# Designing a nanobody against 5-formyltetrahydrofolate cyclo-ligase

The target was 5-formyltetrahydrofolate cyclo-ligase from a Poribacteria bacterium.

Target sequence: MPSLEQQQNIRQLDLGQSKGQIRTGLLDRRDQIPADLRRQWSQQICHSIDKLIEERRLSRILFYLSMRSEVETDWLVAKQLAANRLVATPKVEKKAIRPYRLTNLRTGINLHRLGMREPDPAVCDPVDPESLDLVLVPGCGFDLQRYRIGYGGGFYDRFLPTCPQALTVGLTFEAQVANQLPTQPWDQPVDFVLTEQRMI

Starting nanobody, numbered sequentially along the chain: DVQLVESGGGLVQAGGSLRLSCAASGFTYDNYYDYWGRQAPGKGREWVSGITSLLGNTYYADSVKGRFTISRDNAKNTLYLQMNNLKPEDTALYYCARMEYGPILKTYWGQGTQVTVSS

Co-folded model of the target and the binder:
């Protein structure tokens, strides 16, 4: 007879694992998802966000520009730009991220040596984080209490408190959801986590 | 021991219909993703349709939207694919799979059932 733990079907983290080991494990799980499934799930996740944007009349949105095996956002970015919504994307400056307004996905975007696409501050206007009403948040994984483990720089942890008006939604695949992540008292959970299976 | 067994394949004329079944047994986890894939001769594997365990959200490849319907009978632990308006390009070995979100992310495969659509 299966135990309740077996029925939960959620990754249980080992006591004593470092954050680095946890990141690697969650990213490996993401990479194990076949690429065609990740693409299909990204389309549906973005469709759900599009419905949320319409339903709540959101209009000033921060998007990460997806890379590698992240939930792909380019389709949704292009749609919000075509709908004349304010679309911002982050640029790493020193040890923080700063949002800049995009007008399109073809120009004014630089490729960082670490693979992320970033706005060019010479041609993109900065956006006041306090004006944002939606922030889509990437990460290596999320837990059932909506805490996040990021790529190691602490950028979103420091950024999200500067967006007090924004609804925050973590975009991830269900394979990257853990029962509980290690957290510090200053860590900020997101308002929702959206996967191909559910909204947490 | 976990097992996935497909049935319902066969030869059908273009425009016809088939219903595939995939009986699952031996699985213990509640959180998983069930799907159908197919492989035509000389081509790579193609994902066709999937259904989530928690909310039953369904997903379809563009090539089959509006023609195929995935469903699951939880009481029988059986996955279905209703295929309507079949085309010769739907000819393939169809297989079901379950990706369990257990302590280890693991995908289990059936052996497949052949669907052949004649023009």
């Amino acid at each position: 007879m299966p135990s309740l733990e077996q029925q939960q079907n959620i990754r249980q983290l080992d006591l004593g694992q470092s954050k680095g080991q946890i990141r690697t494990g969650l990213l490996d799980r993401r990479d194990q998802i076949p690429a065609d499934l990740r693409r299909q799930w990204s389309q549906q996740i973005c469709h759900s966000i599009d419905k949320l944007i319409e339903e709540r009349r959101l209009s000033r949105i921060l998007f990460y520009l997806s890379m590698r095996s992240e939930v792909e956002t380019d389709w949704l970015v292009a749609k919000q730009l075509a709908a004349n919504r304010l679309v911002a994307t982050p640029k790493v400056e020193k040890k923080a991220i700063r949002p800049y307004r995009l007008t399109n996905l073809r120009t004014g975007i630089n490729l960082h040596r670490l693979g992320m696409r970033e706005p060019d501050p010479a041609v993109c206007d900065p956006v006041d984080p306090e004006s944002l009403d939606l922030v889509l948040v990437p990460g290596c994984g999320f837990d059932l209490q909506r805490y996040r483990i990021g790529y190691g720089g602490g950028f979103y942890d420091r950024f999200l408190p500067t967006c007090p008006q924004a609804l925050t939604v973590g975009l991830t695949f269900e394979a990257q959801v853990a029962n509980q992540l290690p957290t510090q008292p200053w860590d900020q959970p997101v308002d929702f986590v959206l996967t191909e299976q559910r909204m947490i | 021991d976990v097992q996935l067994v497909e049935s319902g394949g066969g030869l059908v004329q273009a425009g016809g219909s088939l219903r595939l079944s995939c009986a699952a047994s031996g699985f213990t986890y509640d959180n998983y993703y069930d799907y159908w894939g197919r492989q035509a001769p000389g081509k790579g594997r193609e994902w066709v349709s999937g259904i989530t365990s928690l909310l039953g959200n369904t997903y379809y490849a563009d090539s089959v939207k509006g023609r195929f319907t995935i469903s699951r009978d939880n009481a029988k632990n059986t996955l279905y694919l209703q295929m309507n308006n079949l085309k010769p390009e739907d000819t393939a070995l169809y297989y079901c799979a379950r990706m369990e979100y257990g302590p280890i992310l693991k995908t289990y495969w059936g052996q497949g059932t052949q669907v052949t659509v004649s023009s």

All structures, and all gains, losses and ties in binding, were computed rather than measured.

## 1. Y101Q

Y101Q, when placed in the starting design, shifted predicted binding unfavorably. Tyr101, in the binder's CDR3 loop, had rested against target Glu174 and Gln197 and hydrogen-bonded to target Glu196. With glutamine there, the binder could not be placed reliably on the target. Glutamine can still form hydrogen bonds, so the missing ingredient may have been the broad, rigid ring and its reach.

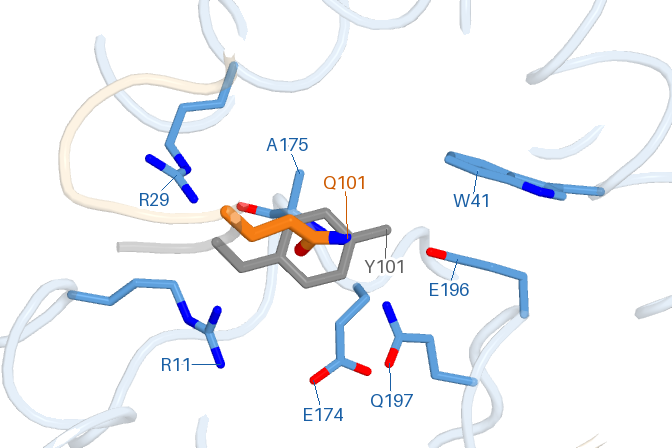
Y101Q, with the old side chain in gray, the new one in orange and target residues, including Glu174, Glu196 and Gln197, in blue. In every panel, a dashed line is a polar contact in that particular model; the discussion ignores those that don't recur across predictions.

## 2. T52Y

T52Y was expected to weaken the complex relative to the starting design. The binder's Thr52, in CDR2, had sat against target Gln197, and the tyrosine variant gave no trustworthy bound arrangement. My reading is that an aromatic ring needed more room than this spot offered.

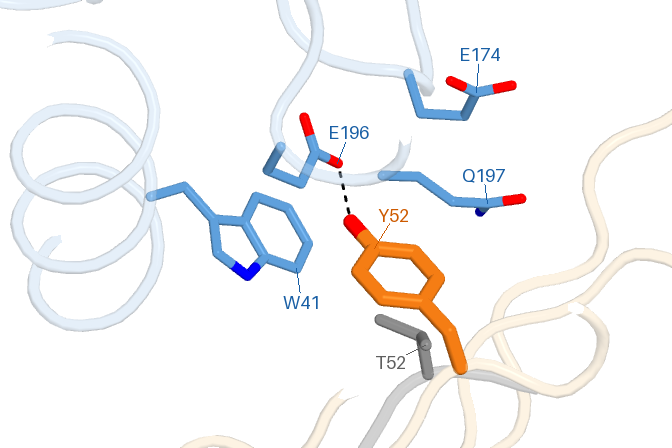
T52Y with target Trp41, Glu174, Glu196 and Gln197.

## 3. L54H

The binder bearing L54H performed about like the starting design in the predictions. Leu54 in CDR2 had touched target Gln197 and Arg198, with its backbone hydrogen-bonded to Gln197. A backbone bond need not depend on a particular side chain, but the histidine variant's placement was too uncertain to tell whether it survived. The contacts therefore did not explain the tie, and leucine stayed.

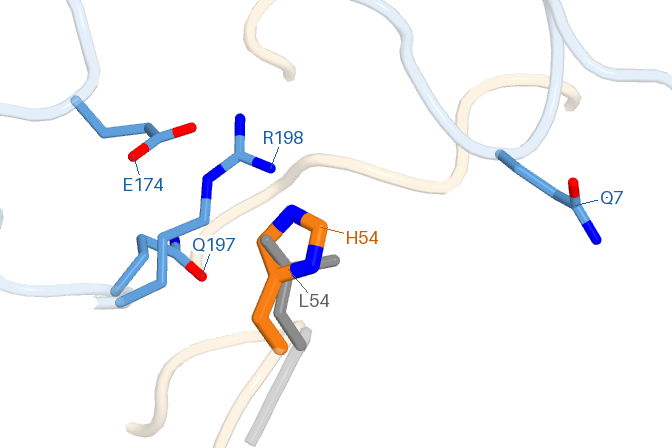
L54H with target Gln7, Glu174, Gln197 and Arg198.

## 4. Y33F

The Y33F substitution enhanced predicted affinity over the starting design, and this variant became the best design so far. The change removed only a hydroxyl from a CDR1 side chain, and Phe33 lay against target Leu37 and Trp41 just as tyrosine had. Elsewhere, binder Tyr101 gained contact with target Ala175, while binder Asp30 lost contact with target Gln7.

Leucine and tryptophan offer a largely nonpolar surface, and burying a hydroxyl without a hydrogen-bond partner costs energy. Phenylalanine plausibly kept the useful ring while avoiding that cost.

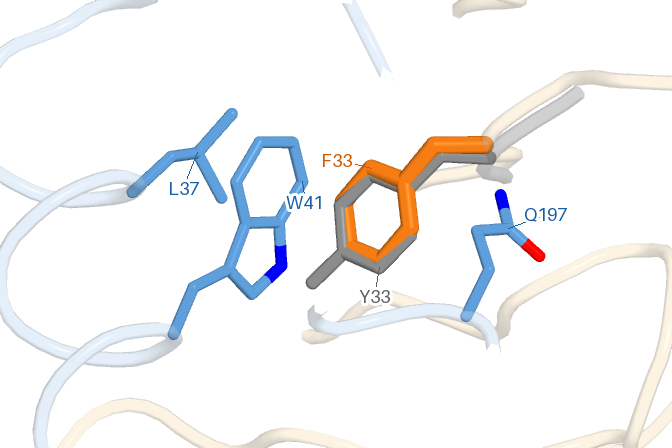
Y33F with target Leu37, Trp41 and Gln197.

## 5. P103W

The computed result for P103W was weaker binding than the best design so far, which carried Y33F. The backbone of Pro103 in CDR3 had hydrogen-bonded to target Arg29. Tryptophan lost that bond and leaned on target Arg11 and Gln12, while the backbone of binder Tyr101 gained a hydrogen bond to target Arg11. Fitting such a large ring may have distorted the loop at a cost the new contacts did not repay. Proline stayed.

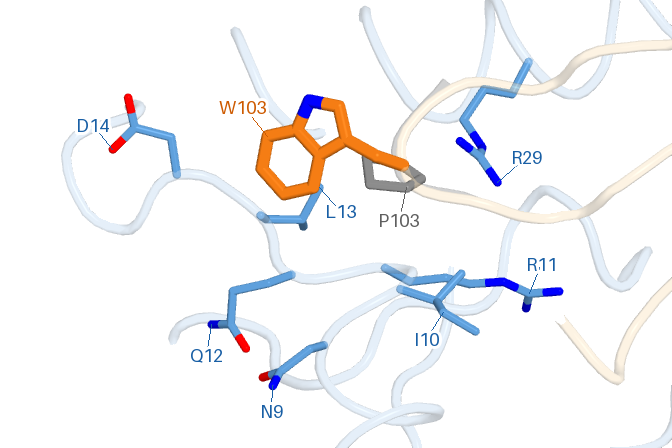
P103W with target residues including Arg11, Gln12 and Arg29.

## 6. L105S

Placing L105S in the best design so far moved modelled binding in the unfavorable direction. Leu105 in CDR3 had spanned target Arg29, Gln32 and Ala175, whereas serine reached only Arg29. The binder also shifted. Its Tyr59 gained contact with target Leu37 but lost a hydrogen bond to the backbone of target Glu196. Binder Thr52 parted from that same glutamate, and binder Ser53 lost its backbone hydrogen bond to target Gln197.

Leucine can cover both an alanine and the carbon stems of arginine and glutamine, which probably helped steady the whole binder. The change was dropped.

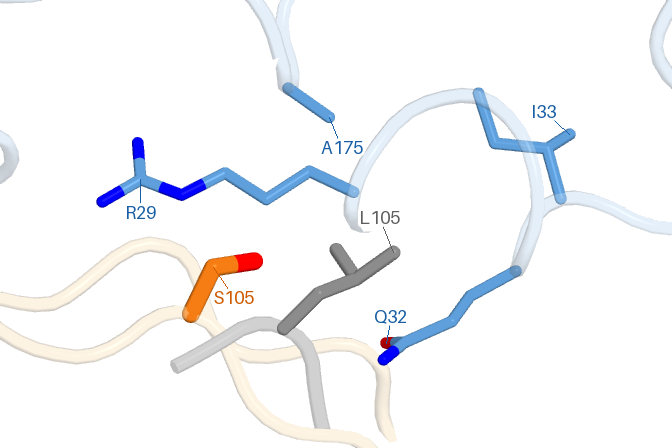
L105S with target Arg29, Gln32, Ile33 and Ala175.

## 7. F33V

F33V was expected to weaken the complex greatly compared with the best design so far. The binder's Phe33 had covered target Leu37 and Trp41, and with valine no dependable binding geometry emerged. Valine is hydrophobic too, but it is short and branches close to the backbone. Taken with Y33F, this suggested that the patch needed the size of a ring as well as a nonpolar surface, so Phe33 was kept.

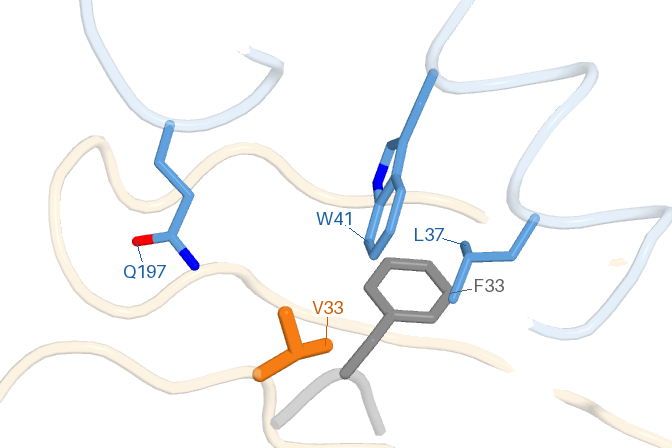
F33V with target Leu37, Trp41 and Gln197.

## 8. Y101S

The binder bearing Y101S fell far short of the best design so far in predicted binding. Its Tyr101 had contacted target Glu174, Ala175 and Gln197 and hydrogen-bonded to target Glu196. The serine variant's position on the target was uncertain. Serine retains a hydroxyl but holds it near the backbone, so it probably could neither cover that surface nor reach the same partner.

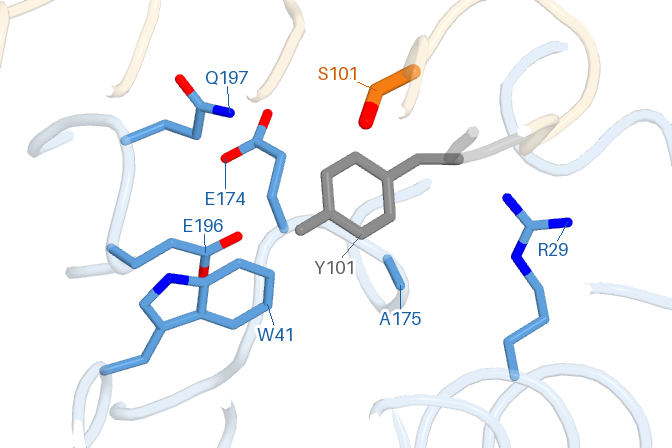
Y101S with target residues including Glu174, Ala175, Glu196 and Gln197.

## 9. T52W

The T52W substitution sharply reduced predicted affinity relative to the best design so far. Binder Thr52 had been tucked against target Glu196 and Gln197, and the tryptophan variant yielded no convincing complex. Both tyrosine and the still larger tryptophan had now hurt here, which supported the idea of a tight space.

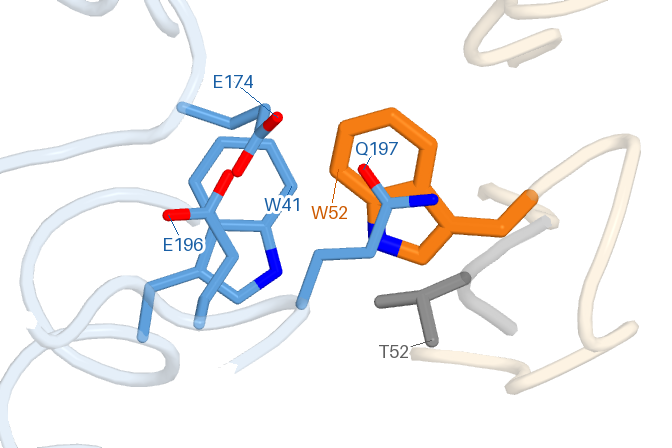
T52W with target Trp41, Glu174, Glu196 and Gln197.

## 10. Y101D

For Y101D, computed binding was far weaker than for the best design so far. The change removed the binder's ring from beside target Glu174, Ala175 and Gln197, along with the hydroxyl that bonded to target Glu196. The new contacts could not be assigned reliably. A negative charge near those glutamates may have been repelled, but uncharged serine also did far worse, so loss of the ring was the simpler shared explanation. Tyr101 stayed.

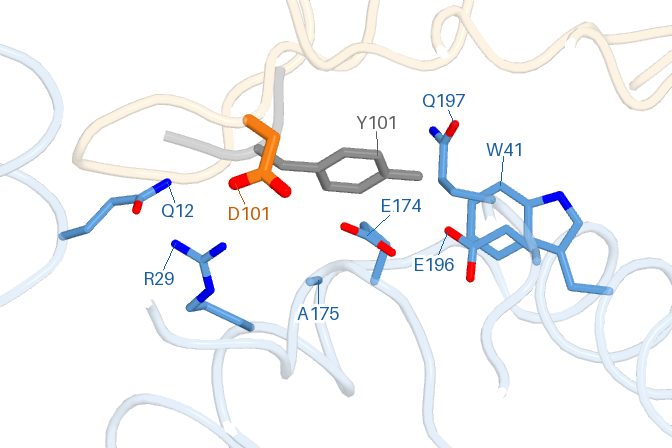
Y101D, with the variant laid onto the earlier design's pose, near target Glu174, Ala175, Glu196 and Gln197.

## 11. T28S

T28S, when introduced into the best design so far, left predicted binding about where it was. Thr28 in CDR1 had only grazed target Leu4 and Gln8, and serine made no lasting contact. Removing a methyl group at the fringe of the interface apparently cost little, and the change was not carried forward.

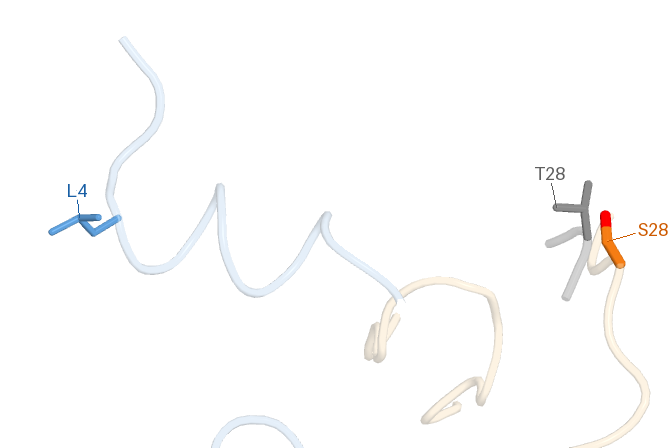
T28S with target Leu4.

## 12. Y35E

Y35E was expected to make the complex much weaker than that of the best design so far. Tyr35 in CDR1 had no consistent contact with the target, and the glutamate variant could not be positioned with confidence, so direct contacts did not explain the loss. The ring may have supported neighboring binder side chains, or a charge may have been poorly tolerated there. Tyrosine was retained.

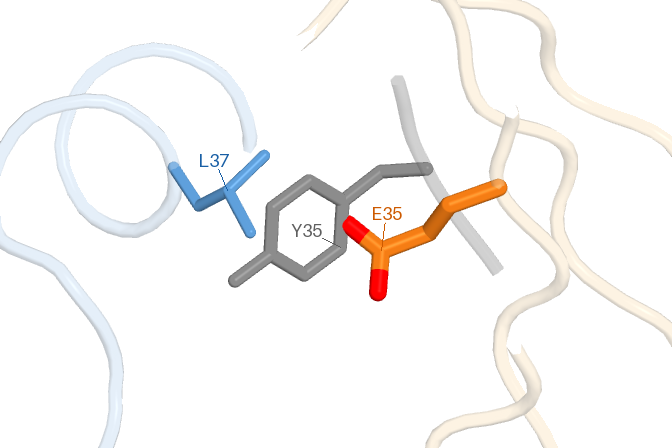
Y35E with target Leu37.

## 13. M99R

The binder bearing M99R far outperformed the best design so far in predicted binding and replaced it, giving Y33F+M99R. Met99 in CDR3 had only brushed target Ile33, Pro34, Leu37 and Trp41, and arginine made similarly light contact with target Gln32 and Ala175.

The binder as a whole shifted, however. Its framework Trp47 gained contact with target Pro34 and left target Gln40, while its Tyr59 picked up target Leu37. Binder Asn31 no longer nestled against target Glu174, and binder Asn57 lost a hydrogen bond to the backbone of target Glu196.

Arginine's own contacts, which included no salt bridge to the target, did not explain so large a gain. It may have acted indirectly, favoring a better overall seating against the nonpolar patch around target Pro34 and Leu37.

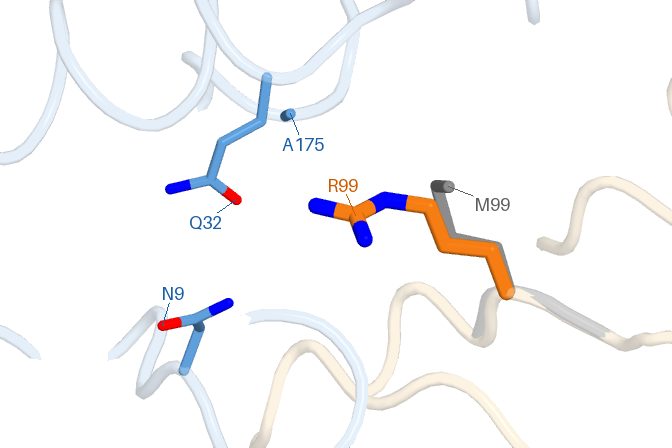
M99R, with the old binder laid onto the new pose, near target Asn9, Gln32 and Ala175.

## 14. I104V

The I104V substitution was roughly neutral for predicted affinity compared with Y33F+M99R. Ile104 in CDR3 had skimmed target Asn9, Ile10 and Arg11, while valine settled against Asn9. Both side chains are nonpolar and beta-branched, so either probably served beside this target loop. Isoleucine stayed.

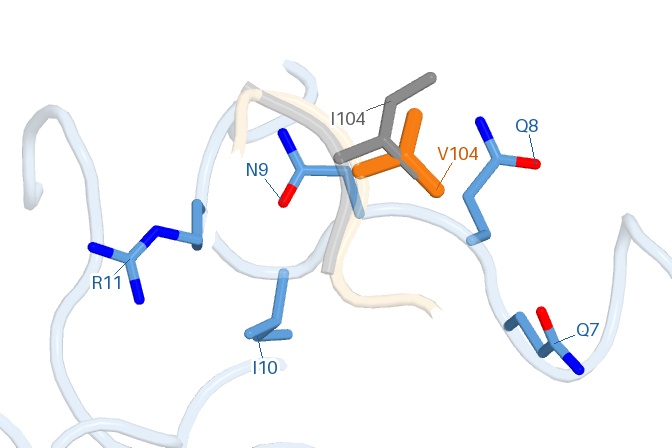
I104V with target Gln7, Gln8, Asn9, Ile10 and Arg11.

## 15. P103E

Computed binding for P103E was essentially unaltered from the best design so far, and the change was not kept. In this background, binder Pro103 made only glancing contact with target Ile10, Arg11 and Gln12, and glutamate just reached target Asn179. Proline itself thus seemed dispensable. The earlier loss with tryptophan might have reflected bulk, although that variant was made before M99R shifted the binder.

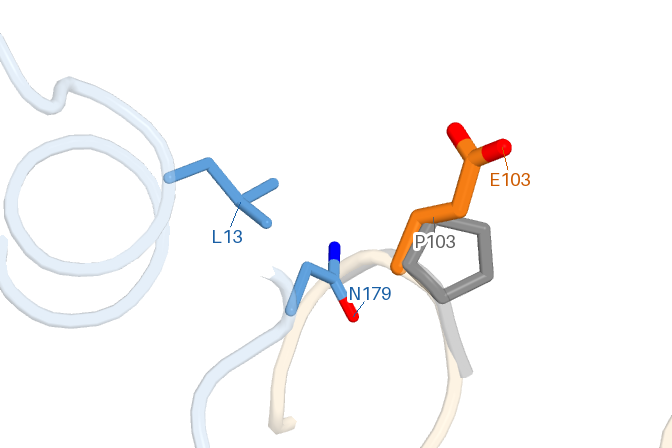
P103E with target Leu13 and Asn179.

## What the predictions favor for this target

The best design overall was Y33F+M99R, with a confidently modelled interface and far better predicted binding than the start.

Its sequence: DVQLVESGGGLVQAGGSLRLSCAASGFTYDNYFDYWGRQAPGKGREWVSGITSLLGNTYYADSVKGRFTISRDNAKNTLYLQMNNLKPEDTALYYCARREYGPILKTYWGQGTQVTVSS

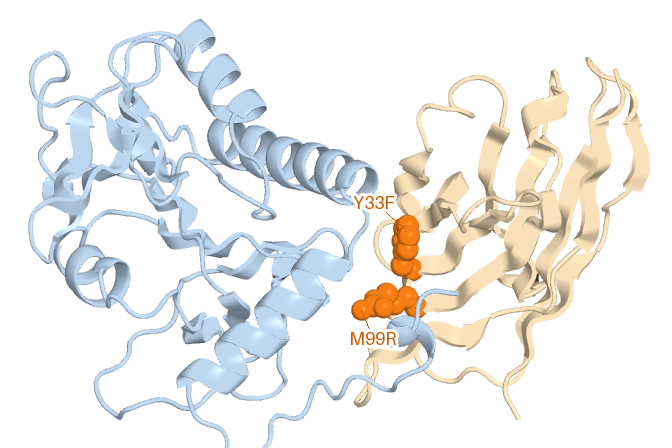
The whole final complex, with the target in pale blue, the binder in pale orange and the Y33F+M99R side chains as orange spheres.

In this model, binder Phe33, Trp47 and Tyr59 gathered around target Leu37, with Phe33 and Tyr59 also meeting target Trp41. Target Gln197 was held by backbone hydrogen bonds from binder Tyr32 and Leu54 and flanked by binder Thr52, Leu55 and Tyr101. That last ring also covered target Glu174 and Ala175, though it no longer bonded to Glu196. Binder Leu105 bridged target Asn9, Arg11, Arg29 and Ala175, and binder Tyr35 now hydrogen-bonded to target Glu5.

On the binder, the predictions favored a nonpolar aromatic ring at 33, tyrosine at 35 and 101, compact threonine at 52, hydrophobic leucine at 105 and arginine at 99, whose benefit seemed indirect. They disfavored bulky aromatics at 52 and 103, valine at 33, glutamate at 35, and smaller polar replacements at 101 and 105. Positions 28, 54 and 104 tolerated the one change tried at each, as 103 tolerated glutamate, but none of these improved predicted binding.